# Reshaping a minibinder against a glycosyl transferase domain

The target is a glycosyl transferase family 28 C-terminal domain-containing protein from Gammaproteobacteria.

Target sequence: MKILVTVGSSSFDSLIRAVDQAATKLTAFSFTFQIGTGEYKPQNGNSFARSNEFSSVLADADIVITHAGAGTVFELLELNKKIIVVPNFDRVDKHQSDLALYIERNNYALVCHDVSLIEGHIEDIIAYEPVPYSKDSFFLADELTSKLLKK

Starting binder: SSKIRKLLKELEELVEKAEDEEMSEDLFDEILDVILEILEKLKEKFLKKKGDEDGDSSEKIKPVFSPLKINFMQQFPKKEHFQDIVEFLAKLAQ

Folding the sequences together gives this model.
């Protein structure tokens, strides 16, 4: 079973390190790491910073562990990927926490709130049955347009 | 107001930057923050037109989490919607 770990184009070394440690015990999985601008080099799988071949690595992955970046998360959900979402606590970024809460409340993915717990979430994702993601329409435009065109 | 026009100019500049570069998380977060602030200012303007007299207008208003933030995040993973959002907000500001 193939796992892709992605932190996008930023850094999240605490996540990469935590998954690298878990990989020593999870020998049934193969890991590929996108480390972004991170400095930690994982020992238990292939790694890349950025890749022109990201879409082919993603297509091969059975499971994706991702930071809680909106672009990444929603793209993965639209592709029906089974994912674990991890808010990047190494950065000052409140948007990832808000996104993670939304994802968790709707059962679109597993959310890992502490990188030290990632091994357990990797074990749990195998049997996890997500609610299929459905993109909401852009309702704000309708609401605001209605108020401005009030007759 | 002049404040909303200033924010719209800032938004236009950020969207132009996004057209020239790969969308970074930091750039997306900046765009999102400006959009949310414009919407808060428009909401305040709309309530003022309805004659609301409540509230302390001297207090600093911070953006708050809302379903609007999530809805924008769902629409913006790809660049194709940015110009539509800019045009929409500019129309609402008139």
């Amino acid at each position: 079973m193939k796992i892709l770990v992605t932190v996008g184009s930023s850094s999240f070394d605490s996540l990469i390190r935590a998954v690298d440690q878990a990989a020593t015990k999870l020998t049934a999985f193969s890991f590929t790491f996108q480390i972004g601008t991170g400095e930690y080099k994982p020992q238990n799988g292939n790694s890349f910073a950025r890749s022109n071949e990201f879409s082919s690595v993603l297509a091969d992955a059975d499971i994706v562990i991702t930071h809680a970046g909106a672009g990444t998360v929603f793209e993965l959900l639209e592709l029906n990927k089974k994912i674990i979402v991890v808010p990047n606590f190494d950065r000052v970024d409140k948007h990832q926490s808000d996104l993670a809460l939304y994802i968790e409340r709707n059962n679109y993915a597993l959310v890992c709130h502490d990188v030290s717990l990632i091994e357990g979430h990797i074990e749990d994702i195998i049997a996890y049955e997500p609610v299929p993601y459905s993109k909401d329409s852009f309702f704000l435009a309708d609401e605001l347009t209605s108020k401005l065109l009030k007759k | 107001s002049s404040k909303i026009r200033k924010l719209l100019k800032e938004l236009e500049e950020l969207v132009e930057k996004a057209e020239d570069e790969e969308m970074s998380e930091d750039l997306f977060d900046e765009i999102l923050d400006v959009i949310l602030e414009i919407l808060e200012k428009l909401k305040e303007k709309f309530l003022k037109k309805k004659g609301d007299e409540d509230g302390d207008s001297s207090e600093k208003i911070k953006p708050v989490f809302s379903p609007l933030k999530i809805n924008f995040m769902q629409q913006f993973p790809k660049k194709e919607h940015f110009q539509d959002i800019v045009e929409f907000l500019a129309k609402l500001a008139q």

The binder is a helical protein of 94 residues. Its second helix lies by the target's His67, Arg91 and His95. Its third runs across the target's Leu99, Tyr102 and the loop around Phe138, and its fourth reaches Ala141, Leu144 and Leu148.

Nothing here was measured: every structure and outcome is a computed prediction. Each variant is built on the current lead, the best design so far, and compared with it.

## Asp26 to Glu, Asp33 to Ala

Binder Asp26 forms a salt bridge with the target's Arg91, and Asp33 hydrogen-bonds to the target's His95. The binder with these substitutions is predicted to fall far short of the starting design, and has no reliable pose. Alanine cannot make that hydrogen bond, and the longer glutamate may misplace its charge.

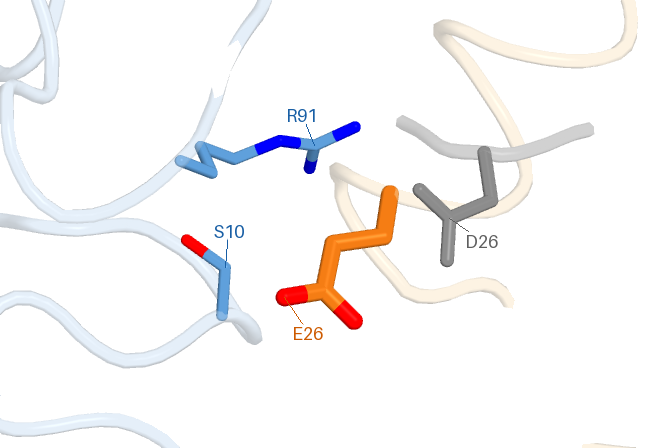
Asp26 to Glu near target Ser10 and Arg91, with the old side chain gray, the new one orange and target residues blue. Each close-up shows one of several predicted models, with close polar atoms joined by dashes; the description keeps to bonds found in a majority of the models.

## Glu25 to Tyr, Ile70 to Met

Glu25 hydrogen-bonds to the target's His67, while Ile70 rests on the target's Leu99 and Tyr102. The change seems to hurt predicted binding badly, leaving the placement uncertain. Tyrosine may be too bulky for this polar site, or methionine a poor stand-in for branched isoleucine.

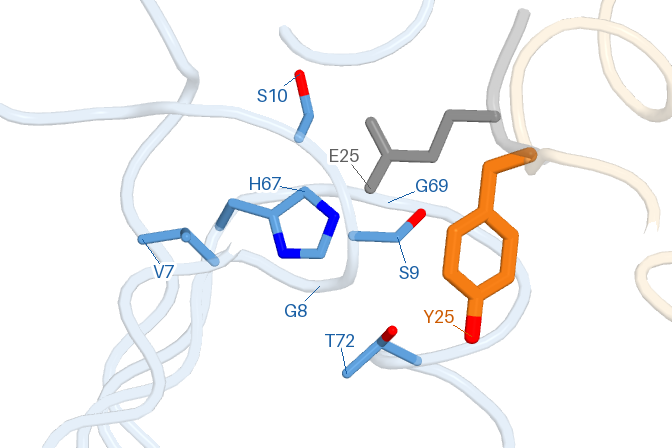
Glu25 to Tyr, overlaid on the earlier pose, near target His67, Gly69 and Thr72.

## Leu32 to Ser, Gln74 to Met

Leu32 leans on the target's His95. Gln74 hydrogen-bonds to the target's Tyr102, Tyr133 and Asp136. The computed verdict is much weaker binding, with no convincing pose. Serine offers little packing surface and methionine cannot replace the amide's hydrogen bonds, so either could be responsible.

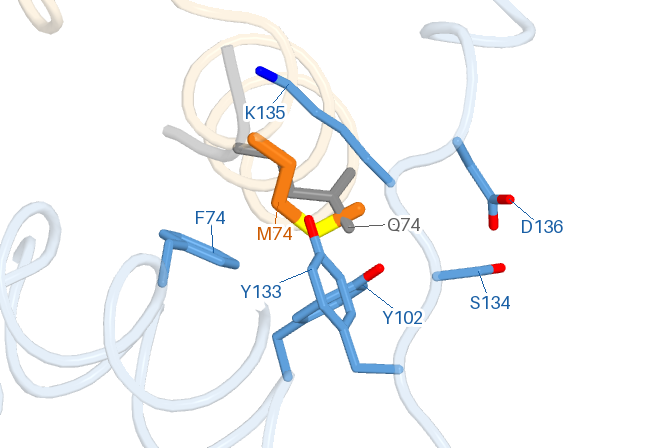
Gln74 to Met among target Phe74, Tyr102, Tyr133 and Asp136.

## Phe72 to Tyr, Leu92 to Phe

Phe72 sits against the target's Phe138 and Leu140, and Leu92 against its Leu148. This variant loses much of its predicted affinity and does not dock consistently. Both side chains grow, which may crowd these nonpolar contacts.

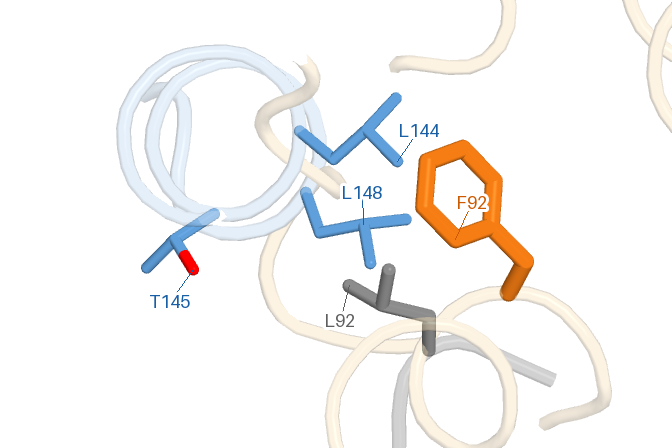
Leu92 to Phe, overlaid on the earlier pose, near target Leu144, Thr145 and Leu148.

## Gln75 to Glu, Phe88 to Leu

Gln75 touches the target's Phe138 and hydrogen-bonds to its backbone at Asp136. Phe88 covers the target's Ala141 and Leu144. The modelled binder roughly matches the current lead, and neither substitution is kept. Glu75 trades the backbone bond for a salt bridge with target Lys135. Leu88 keeps both contacts, suggesting that a ring is optional there.

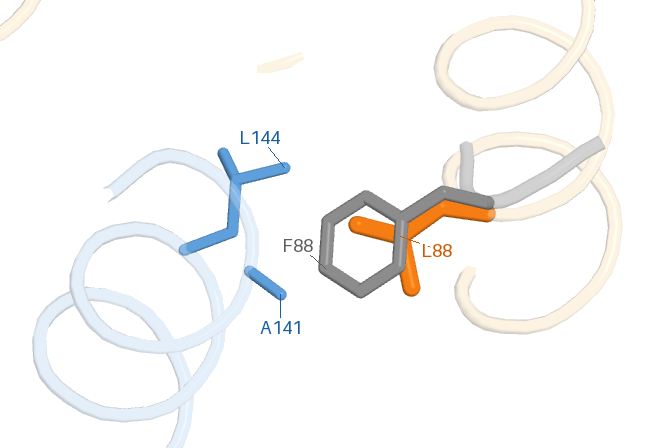
Phe88 to Leu by target Ala141 and Leu144, with the old binder overlaid on the new pose.

## Phe65 to Lys, Ile70 to Met

Phe65 only grazes the target's Asp98, and Ile70 lies on its Leu99 and Tyr102. The change appears to do heavy damage to predicted binding. Lys65 finds no lasting partner, Met70 keeps the old contacts and adds Asp98, and the binder shifts. Both Met70 variants fare badly, casting suspicion on methionine, though it never appears alone.

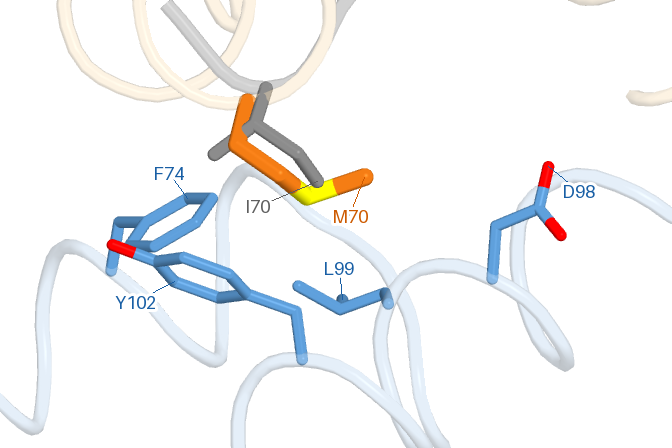
Ile70 to Met beside target Asp98, Leu99 and Tyr102.

## Asp26 to Trp, Phe46 to Asp

Asp26 pairs with the target's Arg91, and Phe46 lies against its Lys147. In the model, binding worsens. Trp26 makes no stable contact, and Asp46 lands near the target's Glu143. A lost salt bridge and a new repulsion probably share the blame.

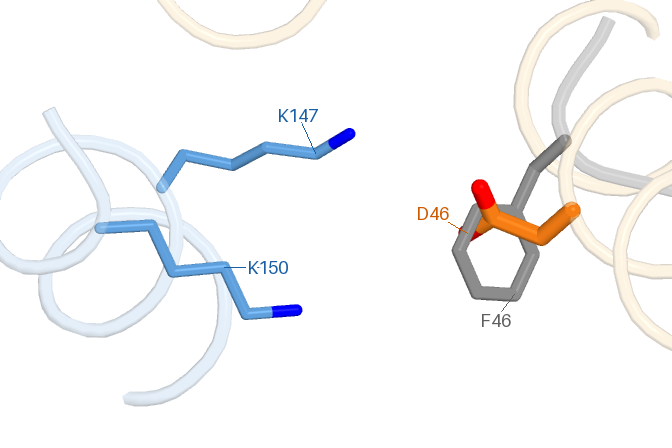
Phe46 to Asp near target Lys147 and Lys150.

## Lys69 to Arg, Phe72 to Arg

Lys69 hydrogen-bonds to the target's His95 and forms a salt bridge with its Asp98. Phe72 touches the target's Phe138 and Leu140. The variant's expected affinity drops sharply, and no clear pose emerges. Arg69 preserves the charge but changes its shape, while Arg72 brings charge to a greasy surface that likely disfavors it.

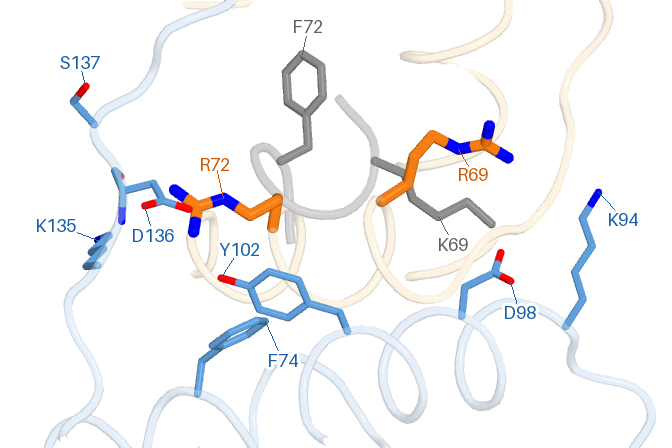
Lys69 and Phe72 to Arg, overlaid on the earlier pose, near target Asp98, Tyr102 and Asp136.

## Gln75 to His, Lys78 to Glu

Gln75 meets the target's Phe138 and Asp136 backbone, while Lys78, in a binder loop, has no regular partner. This binder is predicted to outbind the current lead and takes its place, carrying both substitutions forward.

His75 nestles against the target's Lys135, Ser137 and Phe138, hydrogen-bonding to the backbone at both Asp136 and Phe138. The binder's Glu78 forms a salt bridge with Lys135. A ring that both packs and hydrogen-bonds seems suited to this loop, and the charge reversal may add to the gain.

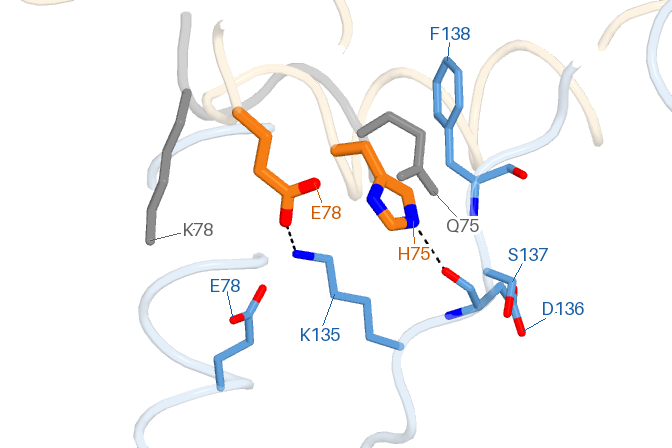
Gln75 to His and Lys78 to Glu along target Lys135, Asp136, Ser137 and Phe138.

## Met73 to Thr, Gln74 to Arg

Met73 fits among the target's Ala70, Phe74, His95 and Leu99. Gln74 contacts the target's Phe74, Tyr133 and Asp136. The change looks very harmful to predicted binding, and the pose becomes unreliable. Threonine is probably too short for the pocket, and arginine may be too long for glutamine's place.

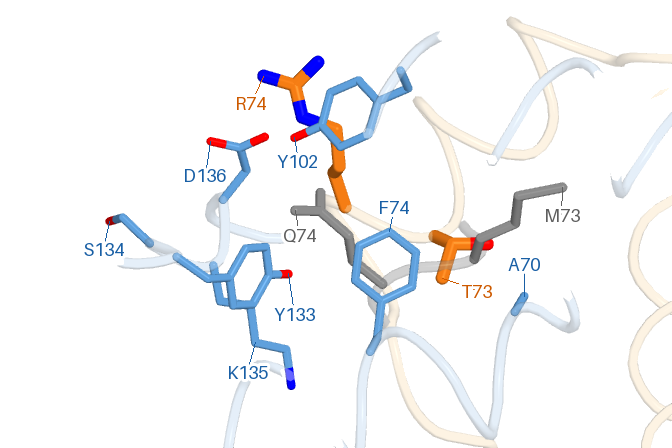
Met73 to Thr and Gln74 to Arg, overlaid on the earlier pose, near target Ala70, Phe74 and Tyr133.

## Asp33 to Tyr, Glu78 to Tyr

Asp33 hydrogen-bonds to the target's His95, and Glu78 pairs with its Lys135. Computed binding comes out far worse. Tyr33 merely rests on His95, Tyr78 loses contact, and the binder moves, pulling its Leu32 off His95. The rings apparently cannot make up for the lost polar interactions.

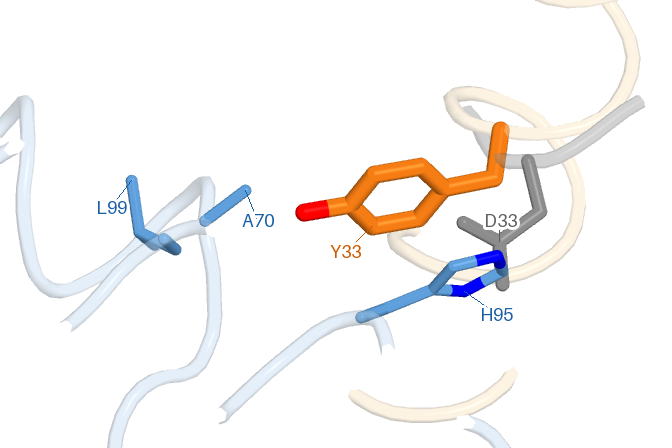
Asp33 to Tyr near target Ala70, His95 and Leu99, with the old binder overlaid on the new pose.

## Leu39 to Ile, Phe46 to Leu

Leu39 brushes the target's Leu144 and Leu148, and Phe46 now rests on its Leu149. The variant keeps about the same predicted affinity and is not adopted. Ile39 settles on Leu148, while Leu46 only skims the target. This edge seems to tolerate modest nonpolar swaps.

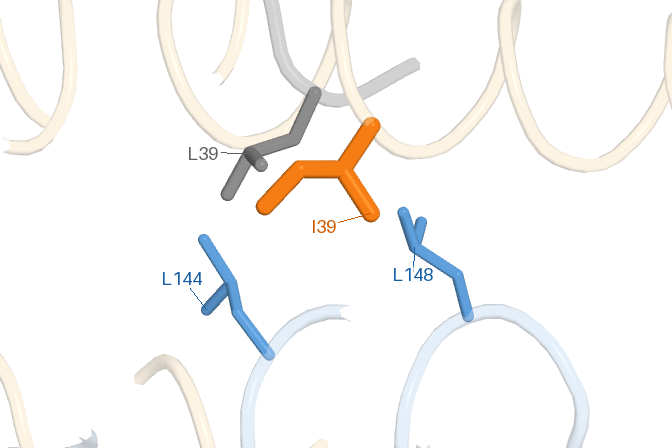
Leu39 to Ile beside target Leu144 and Leu148.

## Lys41 to Glu, His81 to Asn

Lys41 has no consistent target contact, and His81 lies against the target's Phe138. The modelled binder underperforms the current lead by a wide margin, with no trustworthy pose. Losing the ring beside Phe138 is a plausible cause, though the charge reversal could matter too.

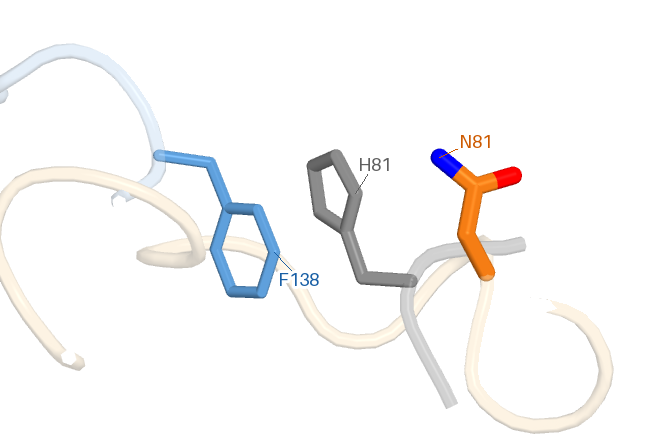
His81 to Asn, overlaid on the earlier pose, beside target Phe138.

## Asp26 to Asn, Phe28 to Leu

Asp26 holds the target's Arg91, while Phe28 lightly touches its Ala70. The change seems to hurt predicted binding. Leu28 keeps its faint contact, but neutral Asn26 hardly reaches Arg91, and binder Met73 leaves target Leu99. All three replacements of Asp26 appear in poorer variants, hinting that both its charge and its length matter.

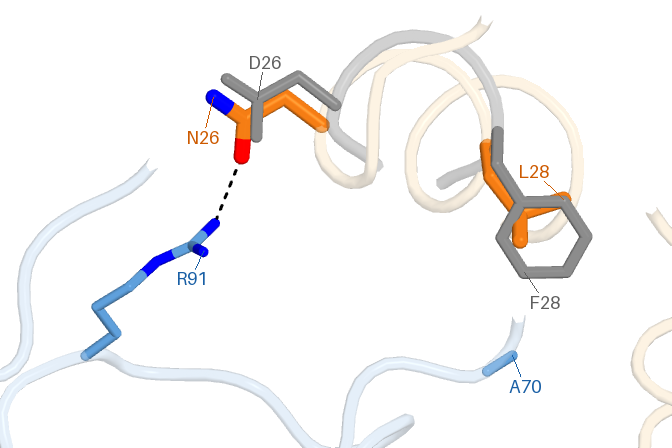
Asp26 to Asn and Phe28 to Leu near target Arg91 and Ala70.

## Val64 to Ile, Ser66 to Val

Neither Val64 nor Ser66, both in the third helix, steadily touches the target. Predicted binding improves, and this variant becomes the current lead with both substitutions retained.

Ile64 reaches the target's Lys147, and Val66 meets its Asp98. Elsewhere, binder Asp29 gains a salt bridge with Arg91, and binder Glu25 and Lys43 gain hydrogen bonds to the target's backbone. The added nonpolar bulk may seat the whole binder more snugly.

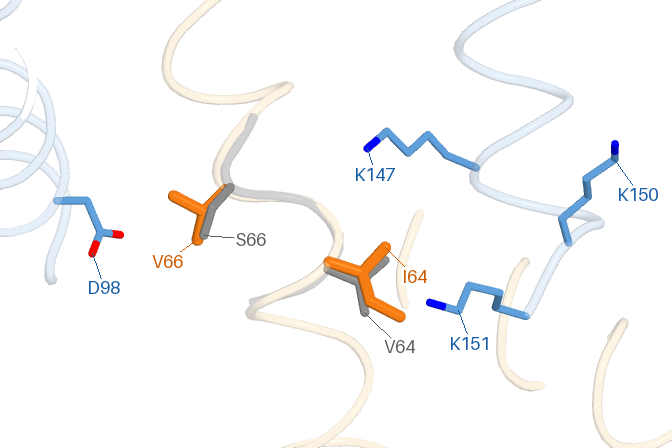
Val64 to Ile and Ser66 to Val near target Lys147 and Asp98.

## Pro67 to Gln, Lys91 to Arg

Pro67 just touches the target's Phe139, and Lys91 has no lasting partner. The variant loses affinity in the model. Gln67 grazes target Leu144 and the binder's Arg91 forms a salt bridge with target Asp142, but the pose shifts and Glu25 loses its hold on target His67, Gly69 and Gly71. The new bridge probably cannot offset that loss.

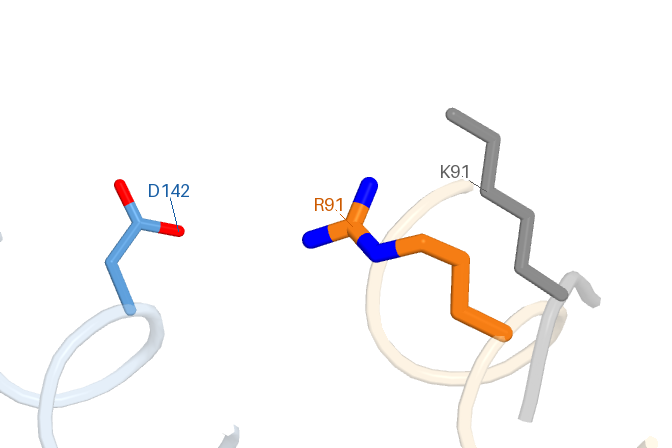
Lys91 to Arg by target Asp142, with the old binder overlaid on the new pose.

## Leu32 to Gly, Leu68 to Ile

Leu32 rests on the target's His95, and Leu68 on its Phe139, Leu144 and Lys147. This binder is expected to trail the current lead. Gly32 makes no contact, Ile68 touches only target Ala141, and Glu25 again loses several partners. Reduced packing may explain it, and glycine could also loosen the helix.

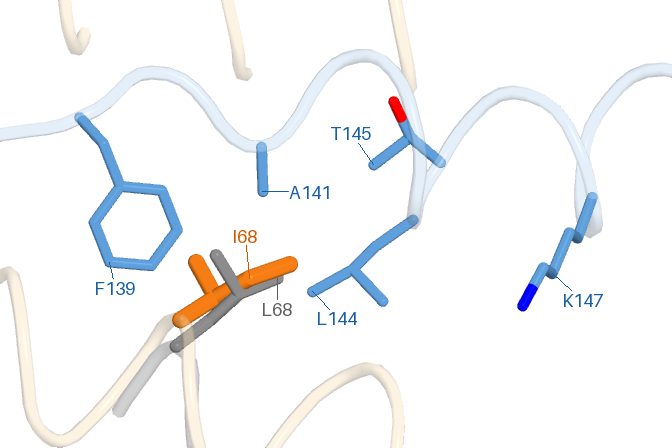
Leu68 to Ile among target Phe139, Ala141, Leu144 and Lys147.

## Glu25 to Leu, Asp29 to Asn

Glu25 hydrogen-bonds to the target's His67, Thr72 and Gly71 backbone. Asp29 pairs with the target's Arg91 and touches His95, though it sits near the like-charged Asp93. The change appears to cost a great deal of predicted affinity. Leu25 rests on Gly71 and Asn29 hardly touches it, while binder Asp26, Leu32 and Asp33 lose their partners. The two acids likely help anchor this helix.

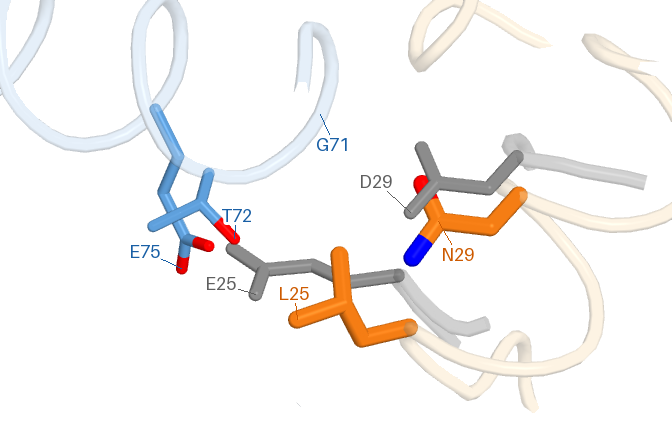
Glu25 to Leu and Asp29 to Asn near target Gly71, Thr72 and Glu75, with the old binder overlaid on the new pose.

## What this target wants

The best design carries Val64 to Ile, Ser66 to Val, Gln75 to His and Lys78 to Glu. It is predicted to bind far better than the starting design, with a confidently modelled interface.

Final binder: SSKIRKLLKELEELVEKAEDEEMSEDLFDEILDVILEILEKLKEKFLKKKGDEDGDSSEKIKPIFVPLKINFMQHFPEKEHFQDIVEFLAKLAQ

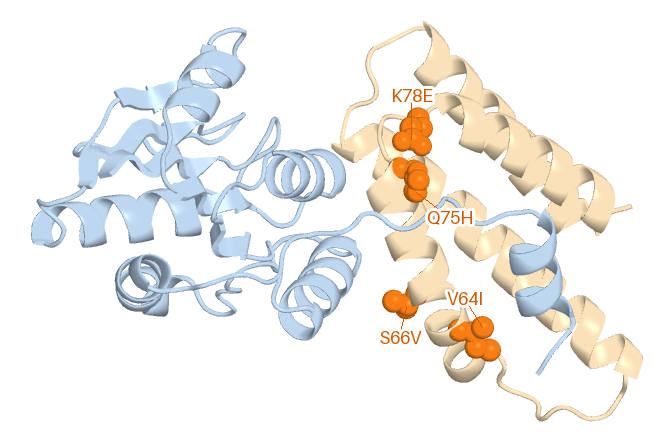
The final complex, with the target pale blue, the binder pale orange and the changed side chains as orange spheres.

Because substitutions came in pairs, lessons about single positions are inferences. On the binder's second helix, the predictions favor acids at 25, 26, 29 and 33, facing the target's His67, Thr72, Arg91 and His95, with Leu32 also against His95.

On the third helix, they favor nonpolar Leu68, Ile70, Phe72 and Met73 against the target's Phe74, Leu99, Tyr102, Phe138 and Phe139. Lys69 supplies a positive charge for target Asp98, and Gln74 an amide for Tyr133 and Asp136. Branched nonpolar residues at 64 and 66 extend the contact, while His75, Glu78 and His81 suit the target's loop from Lys135 to Phe138.

Binder positions 39, 46 and 88 appear to accept modest nonpolar swaps. The predictions argue against neutralizing the acids, resizing the central side chains or putting charge on nonpolar contacts, and they suggest that a new salt bridge is worth little if the binder slips elsewhere.